# Designing a minibinder against a CheY response regulator

The target is a candidate response regulator, CheY, from Comamonadaceae.

Target sequence: MNDAAILVVDDNPDHLELTVMALSECCDPDHIVTANDGVEALDYLFARGPHARRDPRQQPRLVLLDMKLVRLHGLDVLKAIRADERTALLPVIMHSSSTERGDIADCYTHGANSYVRKATDYDELRRKMRQLHDFWLTVNERWRNSV

Starting binder: PLNIRVGGKMNEKILRRLARPFFRLAAQEYDPEDLPEDVAFDYVMDGLGPEVADQADDVRAMVRELYAKYVAENQ

Computed backbone of the complex, before any changes:
């Protein structure tokens, strides 16, 4: 069973690598899935395109979603997640370098569970990723469709 | 097993793996003429954070290796 615990979406491969390394300190890296853009993220969640063989009943427990993405902006990914009943209740954490109040407000208005500013160094990144892991994967009670 | 730190020091293999993406981020942010080796080193040290400050000699050696490749690729 290869359920992803966390889907990490970021179009910068170096930011993505650092985030995965930080998360790997607190969870099994085999349960971390990455996507390099918003279209790939949705293809993963909905079992489309390269992910067509995936079982779409098996959703990640958390999505860490960059706001600025190629092909499909992070806000539009969030809207798509919230519009589909398969993913509507999925925890989505926006992970962005933006501190613009408008960006934060837009994310919460469209149903983000949290907005987390990107770290400035690896020590901060490790701490933030552990905090997200500890709350969302060990404290938070997951909703699952039993049917 | 993940031996991230031994005696308060980050494992050298892990430190090397972290230095690489930070170096590439420096190379994305600066034009080559604005990125001498010591600026790249400072960027990588800043990215790694204060907990590895006592491993600066190791990081400098790693950056030197990365920088040599970077210079060769930009000629």
């Amino acid at each position: 069973m290869n359920d992803a615990a966390i889907l990490v979406v970021d179009d910068n491969p170096d930011h993505l690598e650092l985030t995965v390394m930080a998360l790997s300190e607190c969870c099994d890296p085999d349960h971390i899935v990455t996507a390099n853009d918003g279209v790939e993220a949705l293809d993963y969640l909905f079992a489309r395109g390269p992910h067509a063989r995936r079982d779409p009943r098996q959703q990640p427990r958390l999505v860490l979603l960059d706001m600025k993405l190629v092909r499909l902006h992070g806000l539009d990914v969030l809207k798509a997640i919230r519009a589909d009943e398969r993913t509507a209740l999925l925890p989505v954490i926006m992970h962005s370098s933006s501190t613009e109040r408008g960006d934060i407000a837009d994310c919460y208005t469209h149903g983000a569970n949290s907005y987390v500013r990107k770290a400035t160094d690896y020590d901060e990144l490790r701490r933030k990723m552990r905090q997200l892991h500890d709350f969302w994967l060990t404290v938070n009670e997951r909703w699952r469709n039993s049917v | 097993p993940l031996n991230i730190r031994v005696g308060g020091k980050m494992n050298e293999k892990i430190l090397r793996r972290l230095a690489r993406p930070f170096f590439r981020l420096a190379a994305q942010e600066y034009d080559p003429e604005d990125l001498p080796e010591d600026v790249a080193f400072d960027y990588v040290m800043d990215g790694l954070g204060p907990e590895v400050a006592d491993q600066a000699d190791d990081v400098r050696a790693m950056v030197r290796e990365l920088y040599a490749k970077y210079v060769a690729e930009n000629q």

All structures and binding outcomes here are computed predictions, and none has been measured by experiment.

## 1. Leu18→Phe + Gly47→Asp

The starting binder serves as the first reference. Its Leu18, in helix 1, rests against target Met21 and Tyr122, while its Gly47, in helix 2, forms a backbone-to-backbone hydrogen bond with that tyrosine.

In the Leu18→Phe + Gly47→Asp variant, the binder's predicted hold on the target is far weaker. No reliable binding arrangement emerges. Both mutations add bulk and may crowd target Tyr122, but their effects cannot be separated. The reference stands.

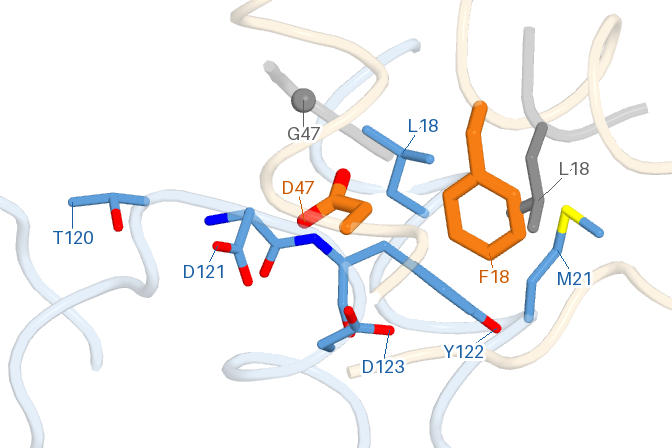
Leu18→Phe + Gly47→Asp laid onto the reference pose near target Met21 and Tyr122, with old side chains gray, new ones orange and target residues blue. In every panel, a dashed line is a polar contact in that particular model; a bond that most other predictions lack is treated as absent in the text.

## 2. Arg20→Met + Leu48→Phe

Binder Arg20, in helix 1, grazes target Glu17, and Leu48, in helix 2, brushes target Tyr122 and Asp123. The computed effect of mutating both is unfavorable for binding.

Met20 has no lasting partner, while Phe48 makes a backbone hydrogen bond with target Asp123. Binder Met10 and Ile14 also gain contacts with target Tyr122 and Met21, respectively. These additions do not explain the decline, and neither mutation is kept.

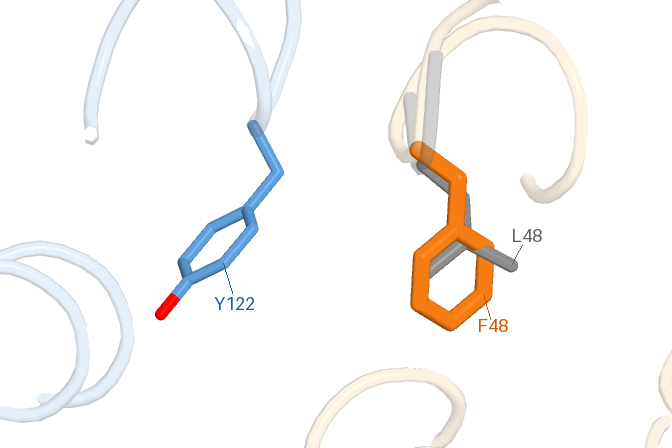
Leu48→Phe beside target Tyr122.

## 3. Leu25→Tyr

Leu25, in binder helix 1, lies against target Asp14 and His15. Were the binder to take on Leu25→Tyr, the expected result would be a large loss of binding.

The variant cannot be placed on the target with confidence and is dropped. A site that accommodates leucine probably lacks room for the longer, rigid tyrosine.

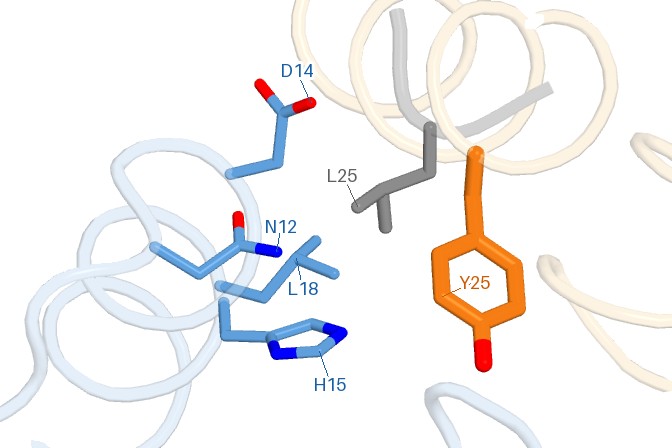
Leu25→Tyr with target Asn12, Asp14, His15 and Leu18.

## 4. Leu18→Ser + Gln28→Ala

Binder Leu18 touches target Met21 and Tyr122, and Gln28, farther along helix 1, hydrogen-bonds to target Asn12 and Asp14. In the doubly mutated variant, the modelled hold is much weaker.

No dependable complex forms. Serine gives up nonpolar surface and alanine cannot make side-chain hydrogen bonds, so either could be responsible. The reference is unchanged.

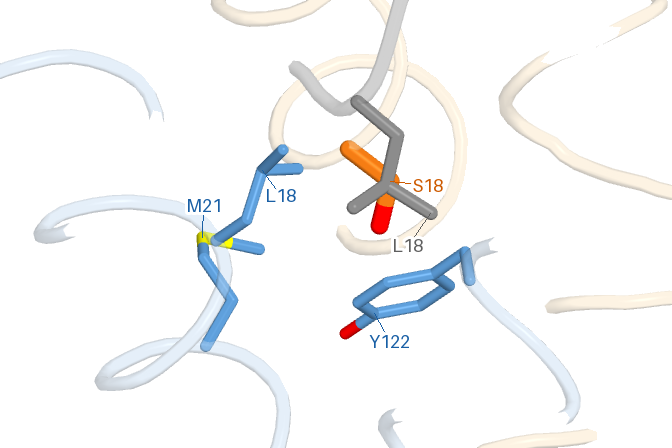
Leu18→Ser with target Leu18, Met21 and Tyr122.

## 5. Pro36→Thr

Pro36 sits in a binder loop and has no persistent contact with the target. The predicted effect of Pro36→Thr is favorable for binding.

Thr36 does not engage the target either, so contacts offer no explanation. Releasing proline's backbone constraint may let the neighboring helices settle better. This variant becomes the reference.

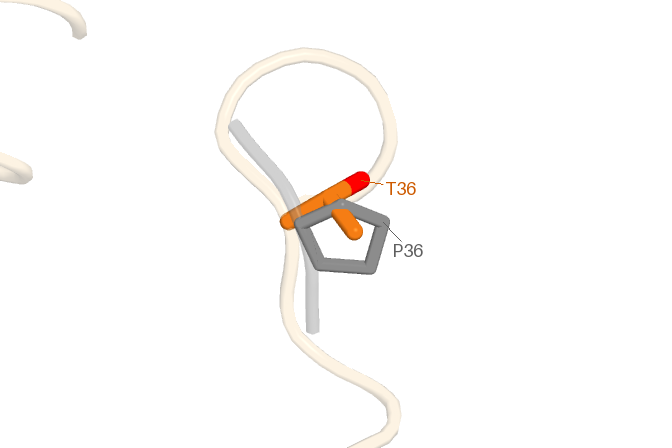
Pro36→Thr, with no target residue close enough to draw.

## 6. Asn11→Met

Asn11 is another binder loop residue without a regular target partner. With Asn11→Met, the binder would be expected to suffer a large loss of binding.

The variant has no well-defined placement, and the mutation is not adopted. Since the asparagine supplies no stable contact, the cause is unclear and may lie in the loop's conformation.

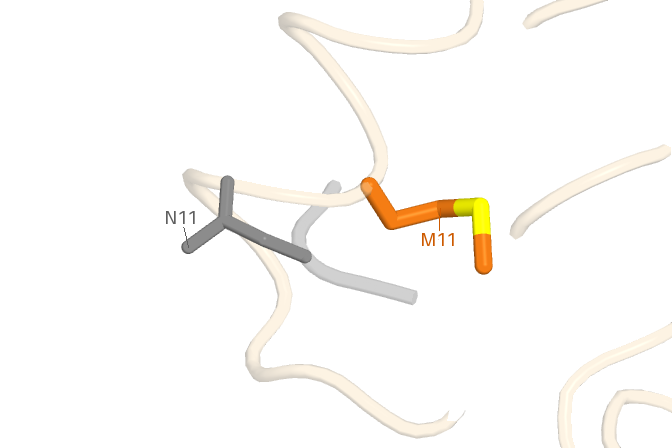
Asn11→Met, with no target residue in drawing range.

## 7. Arg17→Val + Asp46→Lys

Binder Arg17, in helix 1, leans on target Met21, and Asp46, in helix 2, skims target Thr120 and Asp121. In this variant, the predicted hold is far weaker.

Val17 and Lys46 keep those partners, but the reference's backbone hydrogen bond between binder Leu2 and target Ser24 disappears. That loss, the shorter side chain at 17 or the charge reversal at 46 could each contribute. The pair is discarded.

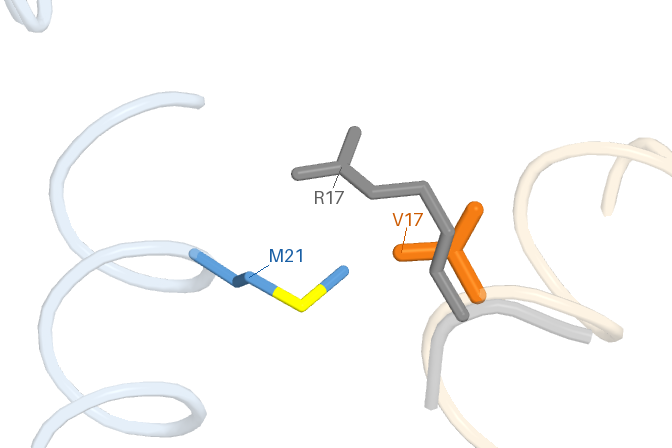
Arg17→Val beside target Met21.

## 8. Arg5→Phe + Asn11→Met

Binder loop residue Arg5 forms a salt bridge with target Asp123 but also lies near the positive charge of target Arg126. Asn11 has no consistent contact. The computed effect of the two mutations is roughly neutral for binding.

Phe5 rests on target Arg126, perhaps trading the salt bridge for packing and reduced repulsion. Met11 stays out of the interface, and the contacts do not reveal why it is tolerated here but not alone. The reference stays.

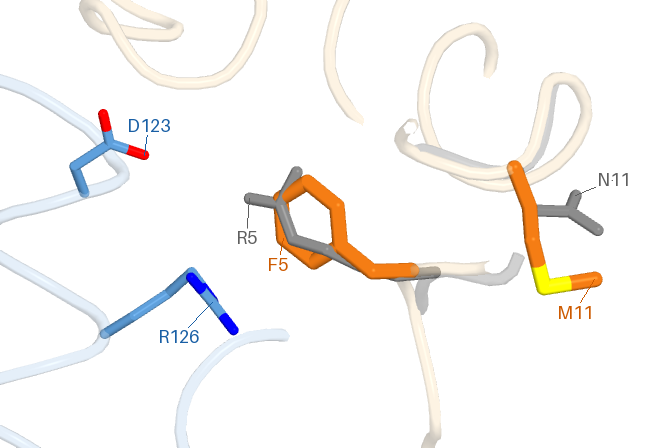
Arg5→Phe + Asn11→Met with target Asp123 and Arg126.

## 9. Gly47→Asn

Binder Gly47 bonds through its backbone to target Tyr122. Were the binder to take on Gly47→Asn, the predicted result would be a loss of binding.

Asn47 preserves the hydrogen bond, which suggests that the added side chain is the difficulty. Where two backbones approach this closely, glycine's small size and conformational freedom probably help. Glycine is retained.

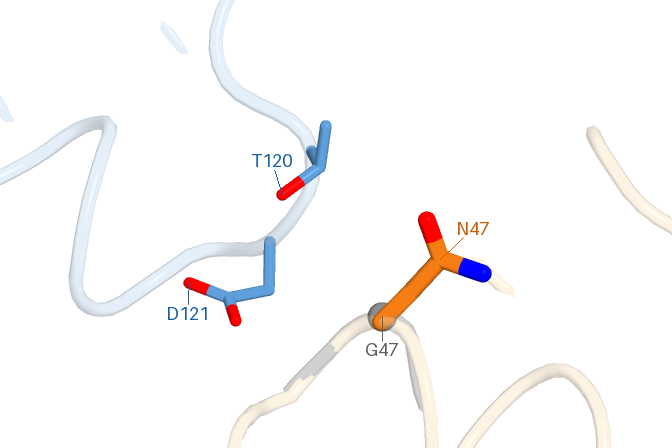
Gly47→Asn near target Thr120 and Asp121.

## 10. Arg24→Asn + Gly49→His

Arg24, in binder helix 1, lies against target Asp14 and forms salt bridges with it and Glu17. Binder loop residue Gly49 lightly touches target Asp121 and Asp123. In this variant, the modelled hold is weaker.

Asn24 still touches Asp14 and hydrogen-bonds to it, but the salt bridges are gone, and His49 grazes only Asp121. Target Asp123 gains packing from binder Pro50 while losing its salt bridge to Arg5 and its backbone hydrogen bond with Glu51. Either set of lost polar contacts could account for the decline, and the reference stands.

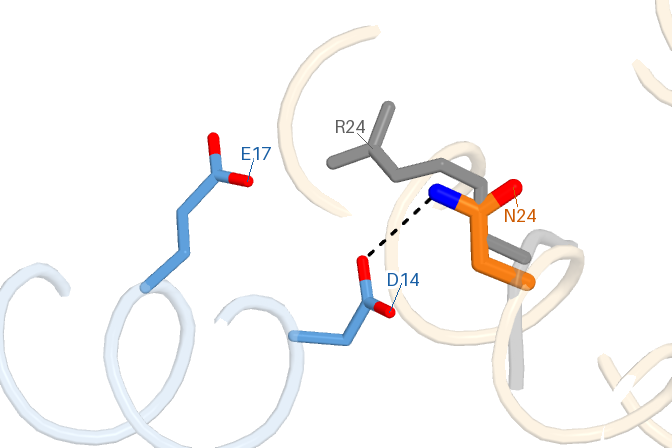
Arg24→Asn with target Asp14 and Glu17.

## 11. Arg24→Met + Gly47→Ser

Binder Arg24 pairs with target Asp14 and Glu17, and Gly47 with the backbone of target Tyr122. The predicted effect of these mutations is strongly unfavorable for binding.

Met24 keeps only the packing against Asp14, and Ser47 retains the backbone bond. Backbone hydrogen bonds from binder Leu2 to target Ser24 and from binder Glu51 to target Asp123 are lost. Removing the charge and enlarging the glycine plausibly both hurt. Neither change is kept.

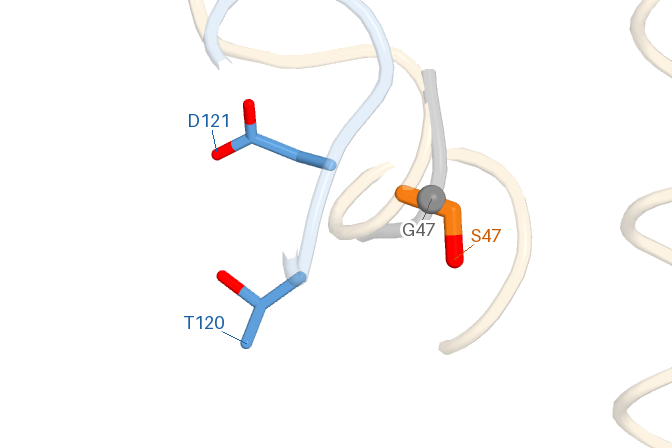
Gly47→Ser near target Thr120 and Asp121.

## 12. Arg5→Asp + Asp46→Tyr

Binder Arg5 pairs with target Asp123 close to target Arg126, while Asp46 just reaches target Thr120 and Asp121. Were the binder to adopt both mutations, essentially no change in binding would be expected.

Asp5 has no stable partner, and Tyr46 remains peripheral. Binder Leu2 loses its bond to target Ser24, and Ile4 its packing against target Glu25. These contacts and the Arg5 salt bridge appear dispensable, at least in this combination. The reference is not replaced.

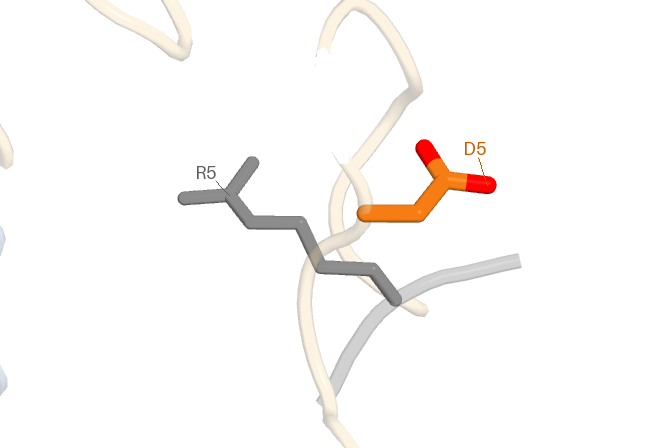
Arg5→Asp, with the old binder laid onto the new pose and no target residue near enough to draw.

## 13. Arg24→Glu

This mutation reverses the charge of binder Arg24, the salt-bridge partner of target Asp14 and Glu17. In the Arg24→Glu variant, the predicted hold is far weaker.

No credible complex emerges, and arginine stays. A carboxylate facing two acidic residues probably turns attraction into repulsion. This single mutation supports what the asparagine and methionine variants suggest: the site favors a positive charge.

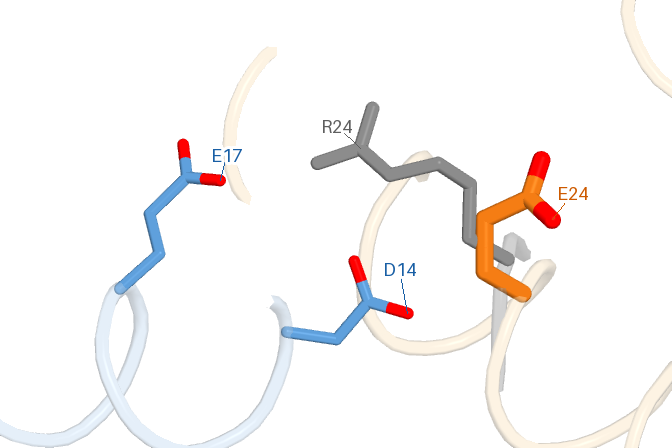
Arg24→Glu with target Asp14 and Glu17.

## 14. Pro21→Ile + Leu66→Ala

Pro21, within binder helix 1, sits against target Asp14, Glu17 and Leu18. Leu66, in helix 3, makes no sustained target contact. The computed effect of the pair is favorable for binding.

Ile21 touches the same residues, Ala66 stays off the interface, and binder Arg17 gains a salt bridge with target Glu17. Isoleucine offers more nonpolar surface and restores a backbone amide hydrogen, which may regularize the helix, although a contribution from Ala66 cannot be excluded. Both mutations enter the reference.

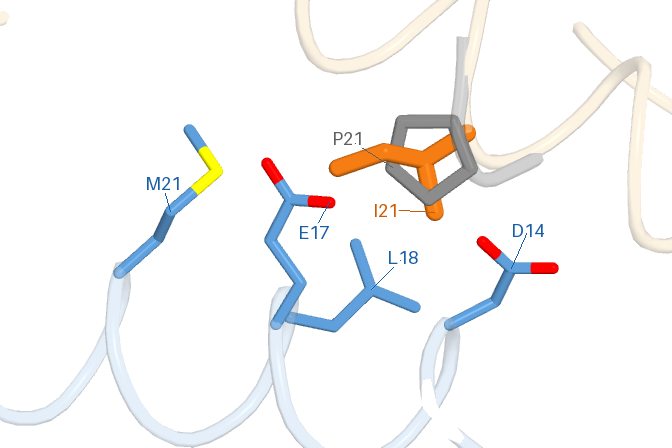
Pro21→Ile with target Asp14, Glu17, Leu18 and Met21.

## 15. Gly47→Tyr + Leu48→Val

In binder helix 2, Gly47 hydrogen-bonds to target Tyr122, and Leu48 brushes target Asp121, Tyr122 and Asp123. Were the binder to take on both mutations, the predicted result would be a large loss of binding.

Tyr47 keeps the backbone bond, Val48 no longer reaches Asp121, and binder Gln28 loses its hydrogen bond to target Asn12. A bulky ring replacing glycine may shift the whole binder, though valine's low helix propensity could also matter. The variant is set aside.

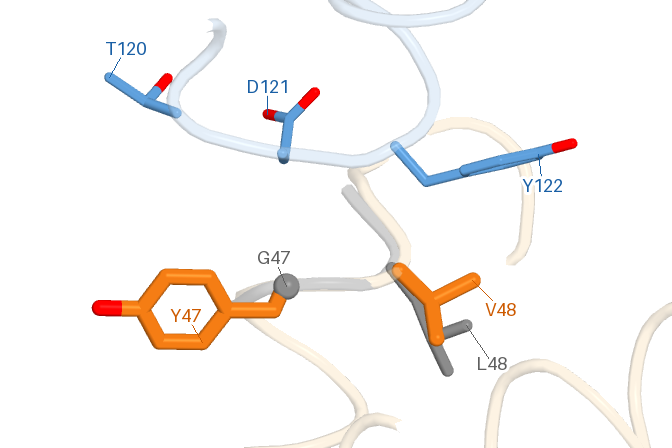
Gly47→Tyr + Leu48→Val with target Thr120, Asp121 and Tyr122.

## 16. Leu18→Val + Asp46→Lys

Binder Leu18 nestles against target Met21 and Tyr122, and Asp46 borders target Thr120 and Asp121. In this variant, the computed hold is weaker.

Both new residues keep those neighbors, but binder Phe22 loses contact with target Tyr122. The shorter, β-branched valine may disturb this hydrophobic cluster. Lys46 also appears in variant 7 and may share responsibility. The reference stands.

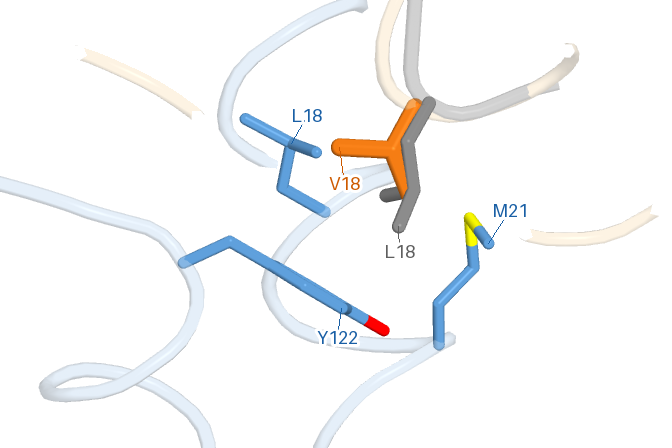
Leu18→Val with target Leu18, Met21 and Tyr122.

## 17. Ile21→Trp + Gln28→Leu

Binder Ile21 contacts target Asp14, Glu17 and Leu18, while Gln28 hydrogen-bonds to target Asn12 and Asp14. The predicted effect of replacing both is strongly unfavorable for binding.

The variant finds no reliable position and is dropped. Tryptophan may be too large for the space between the helices, and leucine cannot reproduce glutamine's hydrogen bonds. Neither explanation is tested alone.

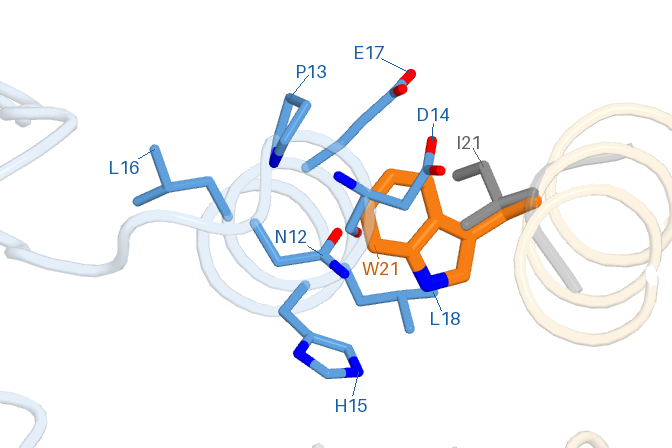
Ile21→Trp laid onto the reference pose, with target residues Asn12 through Leu18.

## 18. Val6→Lys + Asn11→Met

Binder loop residues Val6 and Asn11 both lack lasting target contacts. Were the binder to take on Val6→Lys + Asn11→Met, the expected result would be an improvement in binding.

Neither Lys6 nor Met11 engages the target steadily, so contacts leave the gain unexplained. Met11 has now accompanied a large loss, a neutral result and a gain, which suggests that its effect depends on the surrounding sequence. This variant becomes the reference.

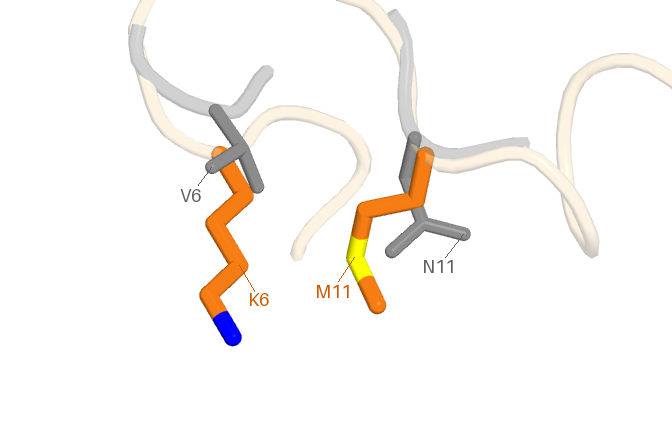
Val6→Lys + Asn11→Met, with no target residue close enough to show.

## The final design

Variant 18 is the best design overall and is predicted to bind far better than the starting binder. It carries Val6→Lys + Asn11→Met + Pro21→Ile + Pro36→Thr + Leu66→Ala.

Final binder: PLNIRKGGKMMEKILRRLARIFFRLAAQEYDPEDLTEDVAFDYVMDGLGPEVADQADDVRAMVREAYAKYVAENQ

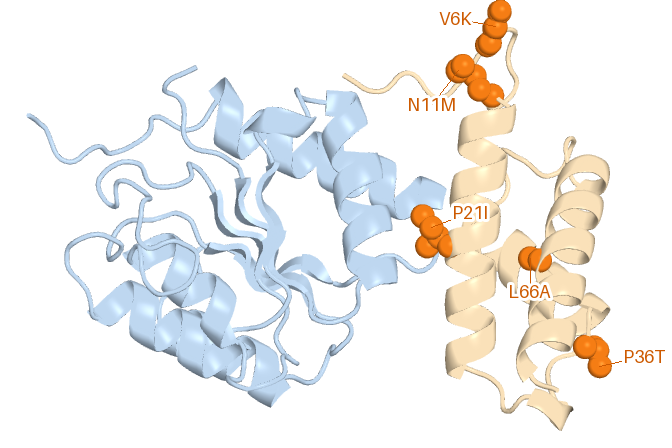
The final complex, with the target pale blue, the binder pale orange and side chains that differ from the start as orange spheres.

## What this target wants from a binder

The predictions favor a binder helix that matches both the nonpolar and the acidic parts of the target surface. Binder Leu18 and Phe22 cover the hydrophobic patch of target Leu18, Met21 and Tyr122. Medium-sized aliphatic residues, binder Ile21 and Leu25, fit against the target helix bearing Asp14. Binder Arg24 supplies positive charge to target Asp14 and Glu17, assisted at Glu17 by Arg17, and the amide of binder Gln28 bonds to target Asn12 and Asp14.

Backbone contacts extend this interface. Glycine is favored at binder position 47, against target Tyr122. Binder Leu2 bonds to target Ser24, and binder Glu51 to target Asp123 while also forming a salt bridge with target Arg126.

Single mutations argue against an acid at binder position 24, a large aromatic ring at 25 and an added side chain at 47. Paired mutations caution, less conclusively, against resizing Leu18, removing the Gln28 amide or placing tryptophan at 21. Position 5 appears tolerant. Overall, the predictions favor preserving the central contacts while exploring positions outside the interface, where four of the five retained mutations lie, and judging each such change in its own sequence context.